# Fitting a nanobody to the strand and helix of a Roadblock protein

A surface that mixes acidic side chains, histidines, small hydrophobic residues and exposed backbone poses an awkward problem: a binder must cover the nonpolar patches while compensating any polar group it strips of water. Here that surface lay along a strand and neighboring helix of a Roadblock/LAMTOR2 domain-containing protein from *Lichenibacterium ramalinae*.

Target sequence: MHIQADADADTHGRAADAEFRAMLAPIMAGARARGVADGLELLGVGAVLIDATGCVLHAGERGRRMMAGWLRVVERHLVAERPGDDHAIAELLGSAIAGRPTPGGLRLGGLGGEPSLTVRALVFPSDEGSAQRLHAVLVLDET

Starting nanobody: QVQLVESGGGLVQPGRSLRLSCAASGYISSSPYMAWYRQAPGKQRELVASIRFETYTYYADSVKGRFTISRDNGKNTVYLQMNSLKPEDTAVYYCNVPYAQYWGQGTQVTVSS

Backbone model:
Amino acid sequence: MHIQADADADTHGRAADAEFRAMLAPIMAGARARGVADGLELLGVGAVLIDATGCVLHAGERGRRMMAGWLRVVERHLVAERPGDDHAIAELLGSAIAGRPTPGGLRLGGLGGEPSLTVRALVFPSDEGSAQRLHAVLVLDET
Amino acid sequence: QVQLVESGGGLVQPGRSLRLSCAASGYISSSPYMAWYRQAPGKQRELVASIRFETYTYYADSVKGRFTISRDNGKNTVYLQMNSLKPEDTAVYYCNVPYAQYWGQGTQVTVSS
């Protein structure tokens, strides 16, 4: 699923909207993340919301269940349960922080008929340099 | 802007020790994840050790028990202490902050008699 609601605003509407958001940005950043998380939960999408520094802002209930056995949150950052997966997750996050989506995603597991977890990064268009803003959504898929 | 500077490499005899340093600048100095890689001639770059925060560490099997990664509190520097060096540890060692996706030029470590 792609989230592009904020990116669809036209140029003149975006300029006025951006000025308003700049005045209220610290307050509204939390509300935006909660709204995205709530919408994704209603759609049944397992997701983890990430800020521009790689910190976890929120993991929905479905996302937390899918992460079990694969990923956990330690001090607001994703850490892989398996030692070999940690580098792959860190690379995916580095790409997302740099604004690069991950076509095809990252697959963890799947050896010998084991379950697997696919992680795809969807990156929001950047309009600010704020480290506290929702930057990316990691979409989880069990396969 | 963002820089990773490796130092501390050199030529040493087998069984000796070296300590590599990686100084980070820019916003990555507070990054929770830092890794050391090495690349021997004709081989692919391989993960040697990583550290998250100051205490969550990982080591490749080939170096476990001999190498120690650490990070200074409040400093922008990560270290790789390499003990009991062997000729097969000869490589260019790179530090990397995956969140920044930046690689320095590396520091050469040569272990030979």

All structures and binding effects came from computation rather than experiment. Numbering is sequential along each chain and follows no antibody scheme. Each variant was built on, and compared with, the best design so far, called the parent sequence.

## 1. R52M+Y99F

In CDR2, R52 formed a salt bridge with target D86, hydrogen-bonded to the L78 backbone and touched V79. In CDR3, Y99 lay against target H77, A90, L93 and I97. Due to R52M+Y99F, the predicted interaction was undermined. No reliable pose emerged, but methionine could supply neither of arginine's polar contacts, a plausible cost.

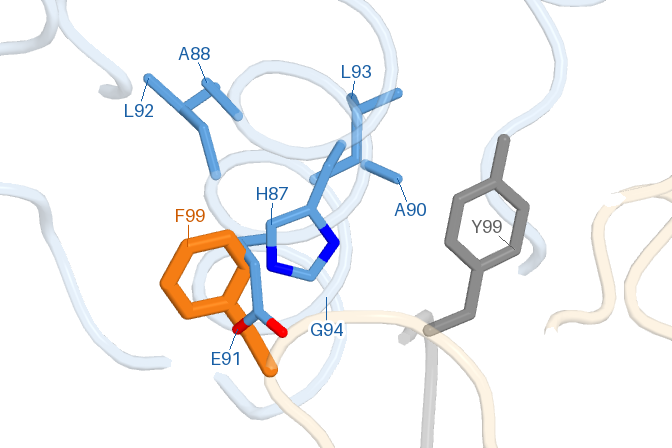
Y99F overlaid on the parent's pose near target A90 and L93, with the old side chain gray, the new orange and target residues blue. Each close-up shows one of several predicted models, with close polar atoms joined by dashes; the text follows the consensus of the predictions, so the two can differ.

## 2. R52E+Y58S

This variant reversed the charge facing target D86 and shortened CDR2's Y58, which rested on target P83. Its modelled affinity fell relative to the parent sequence. The placement was uncertain, though repulsion between the glutamate and target D86 would fit.

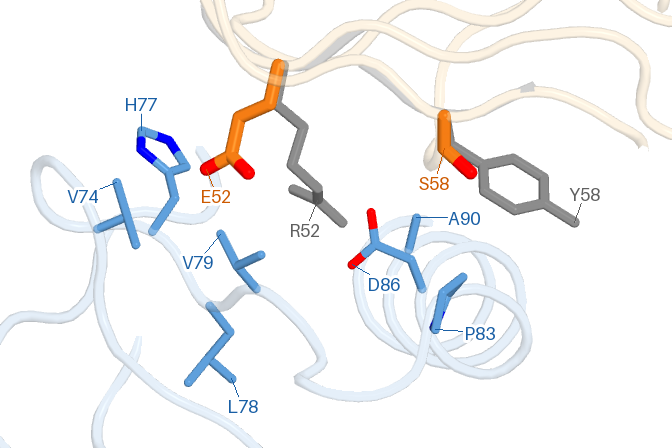
R52E+Y58S overlaid on the parent's pose near target L78, P83 and D86.

## 3. S31F+P32F+Q101N

In CDR1, S31 had no steady partner and P32 touched target H77. CDR3's Q101 met target G94 and hydrogen-bonded to S95 and R100. Seemingly, this variant's computed affinity was lower than the parent's. The shorter asparagine may have fallen out of reach, but without a dependable structure the cause stayed open.

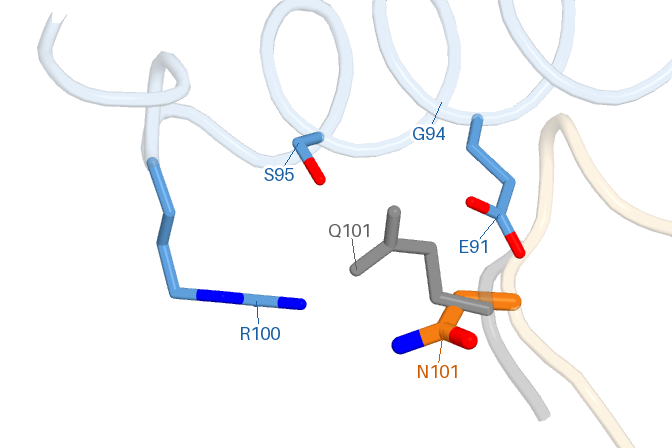
Q101N beside target G94, S95 and R100.

## 4. Y33P+Y56L

CDR1's Y33 contacted target A90, and CDR2's Y56 contacted target V79. Taken as a pair, the mutations appeared to disfavor binding in the prediction. The new contacts were unresolved, though proline may have strained the CDR1 backbone.

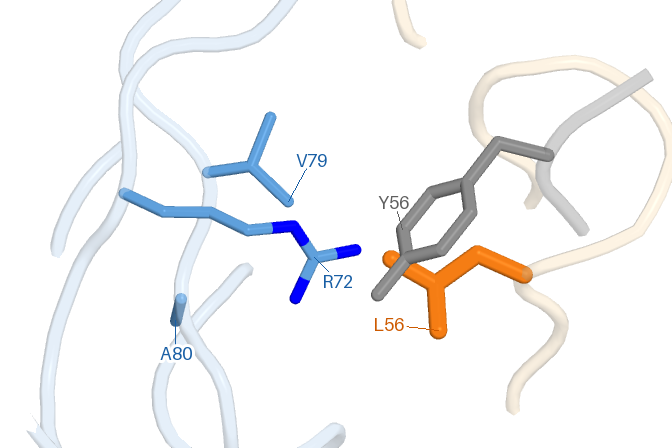
Y56L with target R72, V79 and A80.

## 5. S31F+P32F+Y33V

Still on the starting sequence, the two phenylalanines returned, now with valine replacing the tyrosine over target A90. Our model suggested that this greatly enhanced recognition of the target, and the variant became the parent sequence.

F31 settled against target E75 and H77, F32 found no steady partner, and V33 fitted against target D86, H87 and A90. The unchanged Y56 gained hydrogen bonds to the target's A80 and E81 backbone and contact with P83. Meanwhile, F53 left target V74 and E75, and Y99 left target H77.

A smaller residue at binder position 33 may have let the loops reseat. Variant 3 shared both phenylalanines but also carried Q101N, so valine's contribution was not isolated.

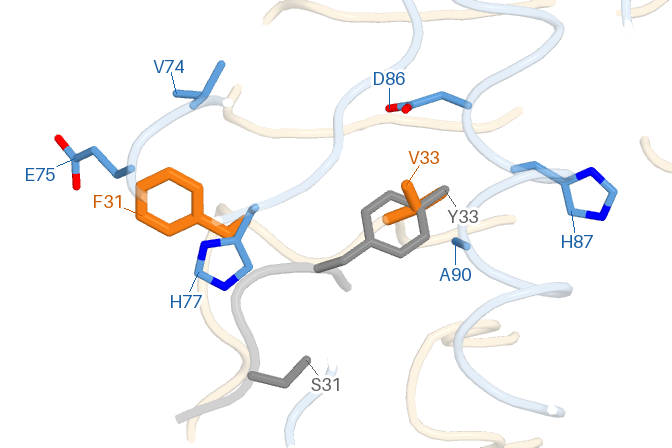
Y33V and S31F with target E75, H77, D86, H87 and A90.

## 6. F31W+Y56N+Y58Q

F31 covered target E75 and H77, Y56 held the target's A80 and E81 backbone, and Y58 lay over target P83 and G84. Against the new parent, the predicted binding outcome was a large loss. W31 and N56 made no steady contact, and Q58 kept only target P83. The small amides probably could not replace the tyrosines' reach and surface.

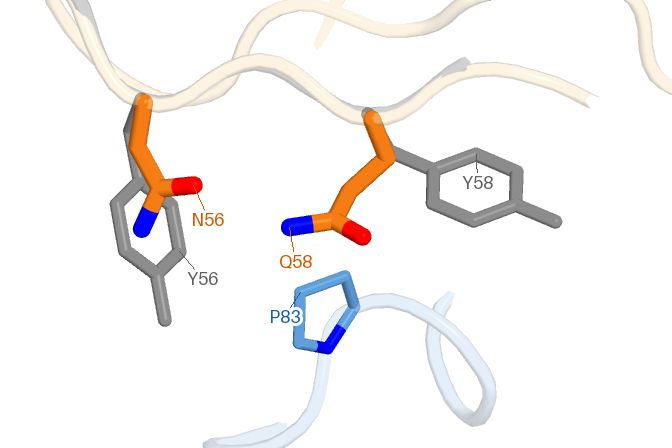
Y56N and Y58Q near target P83, with the parent overlaid on the new pose.

## 7. S50R+Y56V

CDR2's S50 only grazed target P83 and H87, while Y56 supplemented its hydrogen bonds by touching target V79, P83 and D86. Due to these mutations, the modelled interaction was severely undermined. No trustworthy pose resulted. Arginine may have crowded the helix, and valine lacks a hydrogen-bonding side chain.

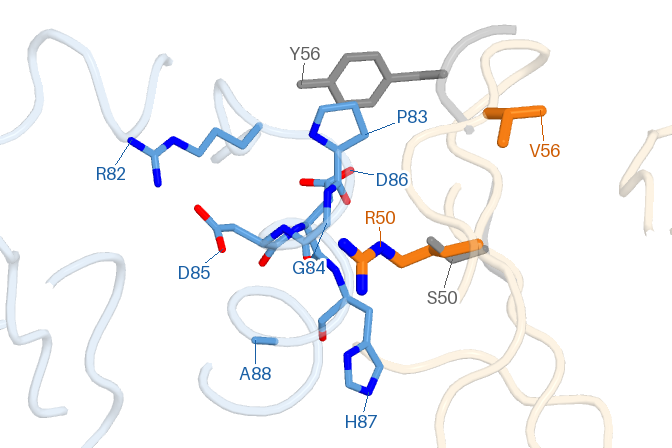
S50R+Y56V overlaid on the parent's pose near target P83, D86 and H87.

## 8. F53Y+P98Y+Y99F

CDR2's F53 brushed target V79, CDR3's P98 sat on target A90 and E91, and Y99 now hydrogen-bonded to the target's T53 and G54 backbone. For this variant, expected affinity fell sharply. Its geometry was uncertain, but tyrosine may have been too bulky where proline met the helix.

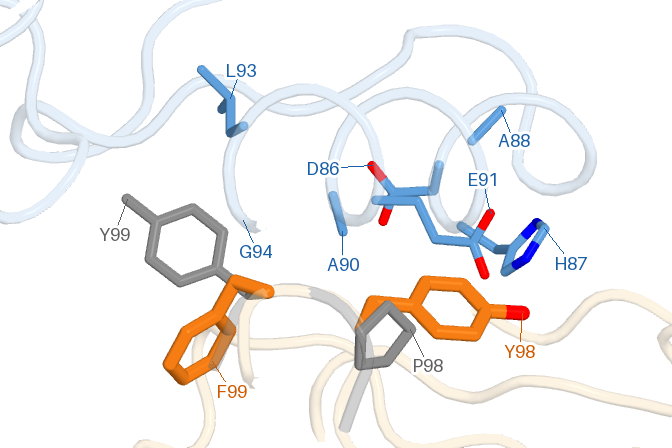
P98Y and Y99F overlaid on the parent's pose near target A90, E91 and L93.

## 9. Y99G+A100G

Besides its hydrogen bonds, Y99 touched target G54, A90 and L93, while its CDR3 neighbor A100 had no steady contact. The variant's predicted affinity was seemingly higher, and both glycines were carried into the parent sequence.

The G99 backbone hydrogen-bonded to target R100, which G100 just brushed. Binder F32, S50 and F53 gained packing against target H77, H87 and V79, respectively, while V33 lost target D86 and H87, and Q101 lost target G94. A more pliable CDR3 may have helped the other loops settle, outweighing the lost tyrosine contacts.

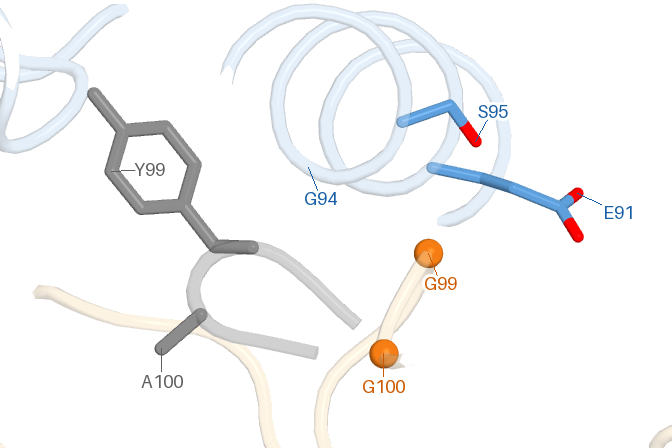
Y99G+A100G near target E91, G94 and S95, with the parent overlaid on the new pose.

## 10. F32D+P98G

F32 now leaned on target H77, and P98 on target H87, A90 and E91. With the new parent as the comparison, the computed binding outcome was a loss. D32 disengaged, G98 scarcely reached target A90, and binder S50 and G99 lost their contacts with target H87 and R100. Removing proline probably sacrificed both packing and loop restraint.

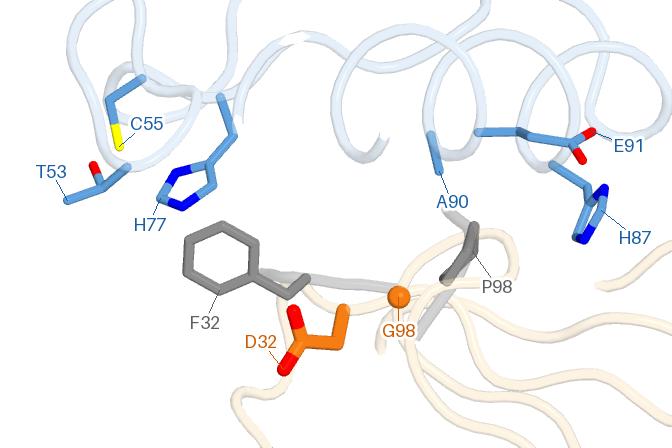
F32D+P98G with target H77, H87, A90 and E91.

## 11. F31S+R52T

F31 spanned target V74, E75 and H77, and R52 still bridged target L78 and D86. Our model suggested that the pair strongly hindered recognition. It offered no convincing pose, but such short side chains would be unlikely to span either patch.

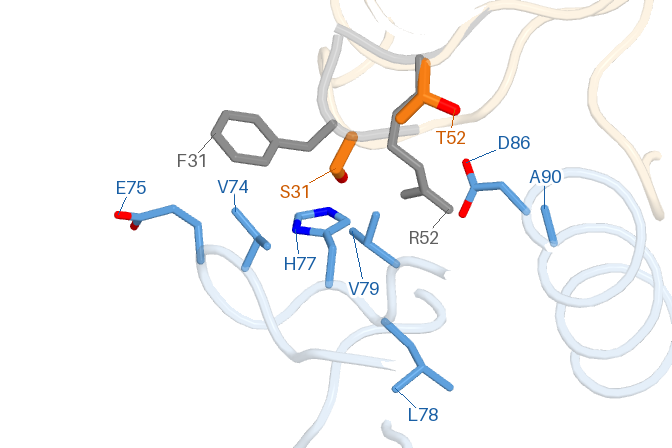
F31S+R52T overlaid on the parent's pose near target V74, H77, L78 and D86.

## 12. F32N+Y56I

F32 touched target H77, and Y56 hydrogen-bonded to the backbone of target A80, E81 and R82. Taken together, the mutations appeared to disfavor predicted binding heavily. Neither new residue held a steady contact. F31 abandoned the strand for target I97, while framework Y37 and the G99 backbone bonded to target E91. Losing both rings apparently let the interface slip.

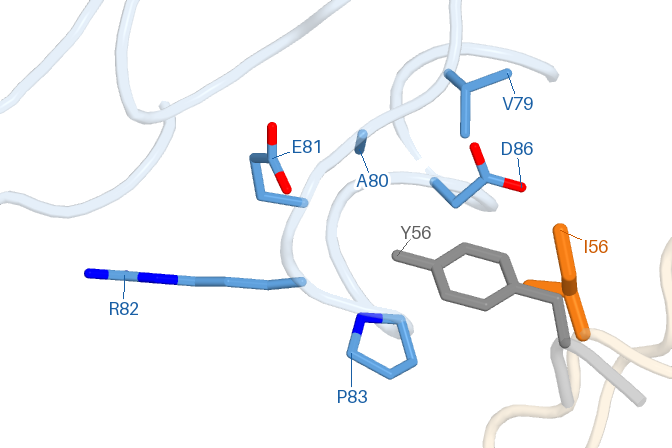
Y56I with target A80, E81, R82 and P83.

## 13. F31L+Y58D+G99E

F31 covered target V74, E75 and H77, Y58 covered target P83 and G84, and G99 bonded to target R100. The modelled result for binding was a large loss. L31 gave up target V74, D58 kept only target G84, and E99 met target A90 instead of R100. Y37 gained a bond to target E91, but P98 left target H87. Thinner packing and added negative charge near an acidic surface may both have contributed.

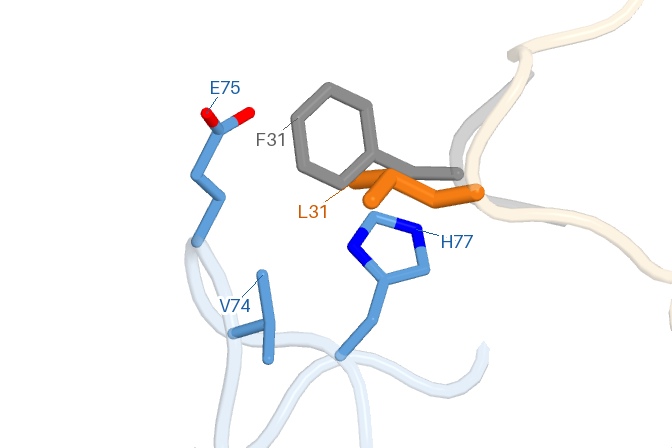
F31L with target V74, E75 and H77.

## 14. F32I+R52L+Y56W

These mutations replaced the ring on target H77 and both CDR2 side chains bonded to the target backbone. Due to the three changes, the computed interaction was badly undermined. The nanobody adopted a different pose, with I32 disengaged, L52 on target A90 and G94, and W56 bonded to target E91 while touching G94 and S95. The original polar contacts had probably kept CDR2 in register.

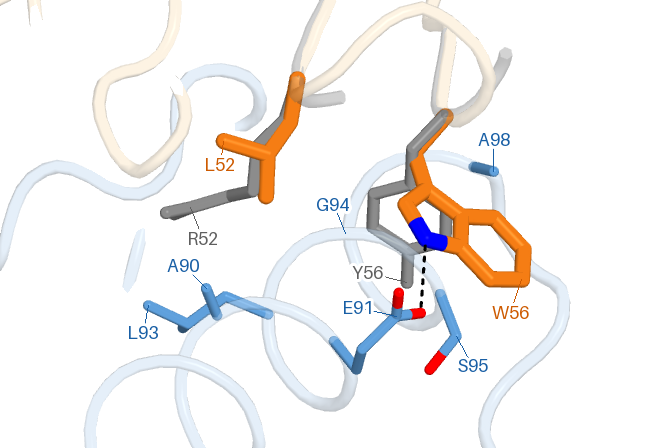
R52L and Y56W near target A90, E91, G94 and S95, with the parent overlaid on the new pose.

## 15. F31D+F32L

Both CDR1 phenylalanines touched target H77, with F31 extending to target V74 and E75. For this variant, predicted affinity fell. D31 retained target H77 but sat near the like charge of E75, L32 only skimmed target H77, and F53 picked up target V74. Repulsion and reduced aromatic coverage were the likely costs.

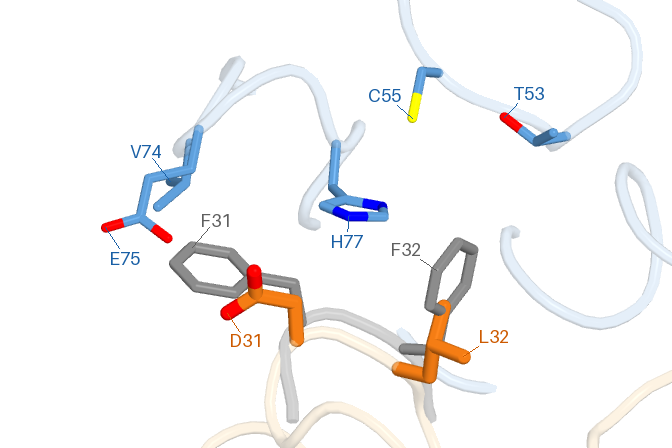
F31D+F32L with target V74, E75 and H77.

## 16. F31Y+Y58L+G100E

F31 lay on the target strand, Y58 on target P83 and G84, and G100 at the edge of target R100. Seemingly, the variant's modelled affinity was far lower than the parent's. With no reliable pose, contacts could not explain the drop.

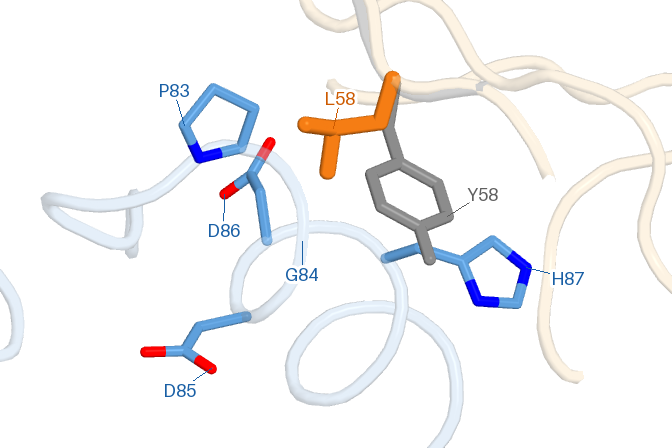
Y58L overlaid on the parent's pose near target P83 and G84.

## 17. F31L+S50G+P98L

Alongside F31 on the target strand, this variant altered S50 and P98, which both touched target H87. Our model suggested that recognition was greatly hindered. The nanobody could not be placed with confidence, so disturbed packing around that histidine remained a conjecture.

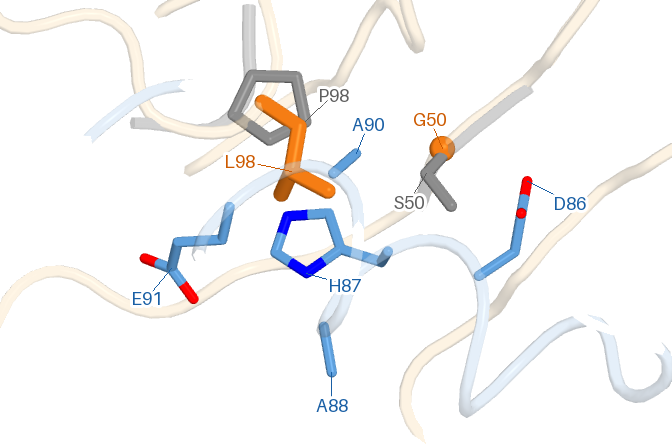
S50G and P98L overlaid on the parent's pose near target H87, A90 and E91.

## 18. Y56L+Y58F

Y56 bonded to the target's A80–R82 backbone and touched P83 and D86, while Y58 covered target P83 and G84. Taken together, these mutations appeared in the model to disfavor binding strongly. Both replacements kept those packing partners, and R52 added packing against target D86, but the hydrogen bonds from binder position 56 vanished. That pointed to the Y56 hydroxyl, although neither mutation was tested alone.

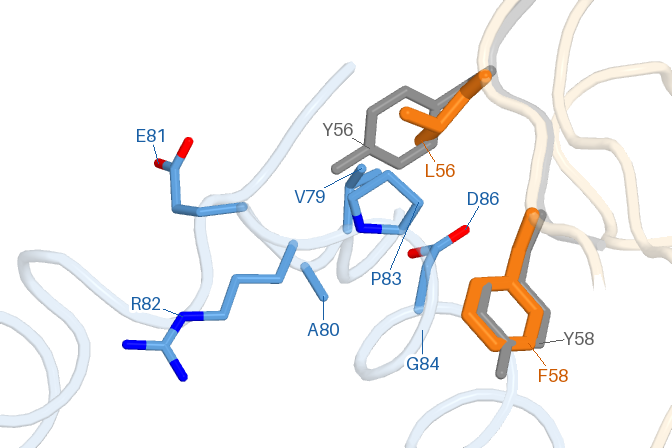
Y56L+Y58F with target A80, E81, R82, P83, G84 and D86.

## What this target wants from a binder

The best design was variant 9, carrying S31F+P32F+Y33V+Y99G+A100G. It had a confidently modelled interface and was predicted to bind far better than the start.

Final sequence: QVQLVESGGGLVQPGRSLRLSCAASGYISSFFVMAWYRQAPGKQRELVASIRFETYTYYADSVKGRFTISRDNGKNTVYLQMNSLKPEDTAVYYCNVPGGQYWGQGTQVTVSS

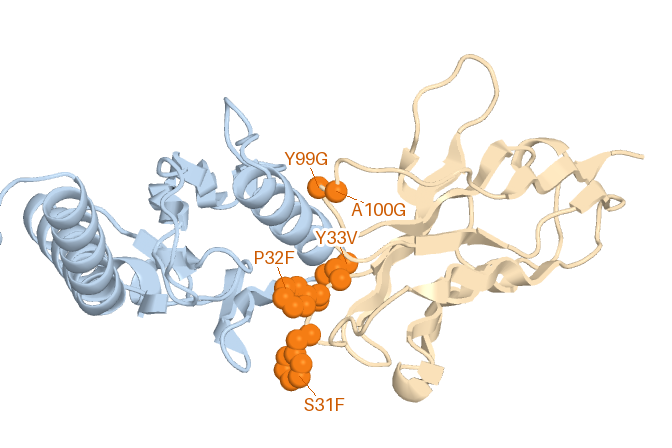
The final complex, with the target pale blue, the binder pale orange and side chains that differ from the start as orange spheres.

The predictions favored precise polar contacts from CDR2: arginine at 52 for target D86 and the L78 backbone, and tyrosine at 56 for the target's A80–R82 backbone. Around these they favored aromatic cover, with F31 and F32 on the strand around target H77, and Y58 over target P83 and G84.

Along the helix, they favored compact binder residues at V33, S50 and P98, with glycines at 99 and 100. Framework Y37 and L47 also met target H87 but were never varied.

Because mutations always came in groups, these individual preferences remain inferences. With that caution, the predictions argued against replacing R52 or Y56, putting bulky residues at binder positions 50 or 98, and adding acidic side chains opposite this already acidic site.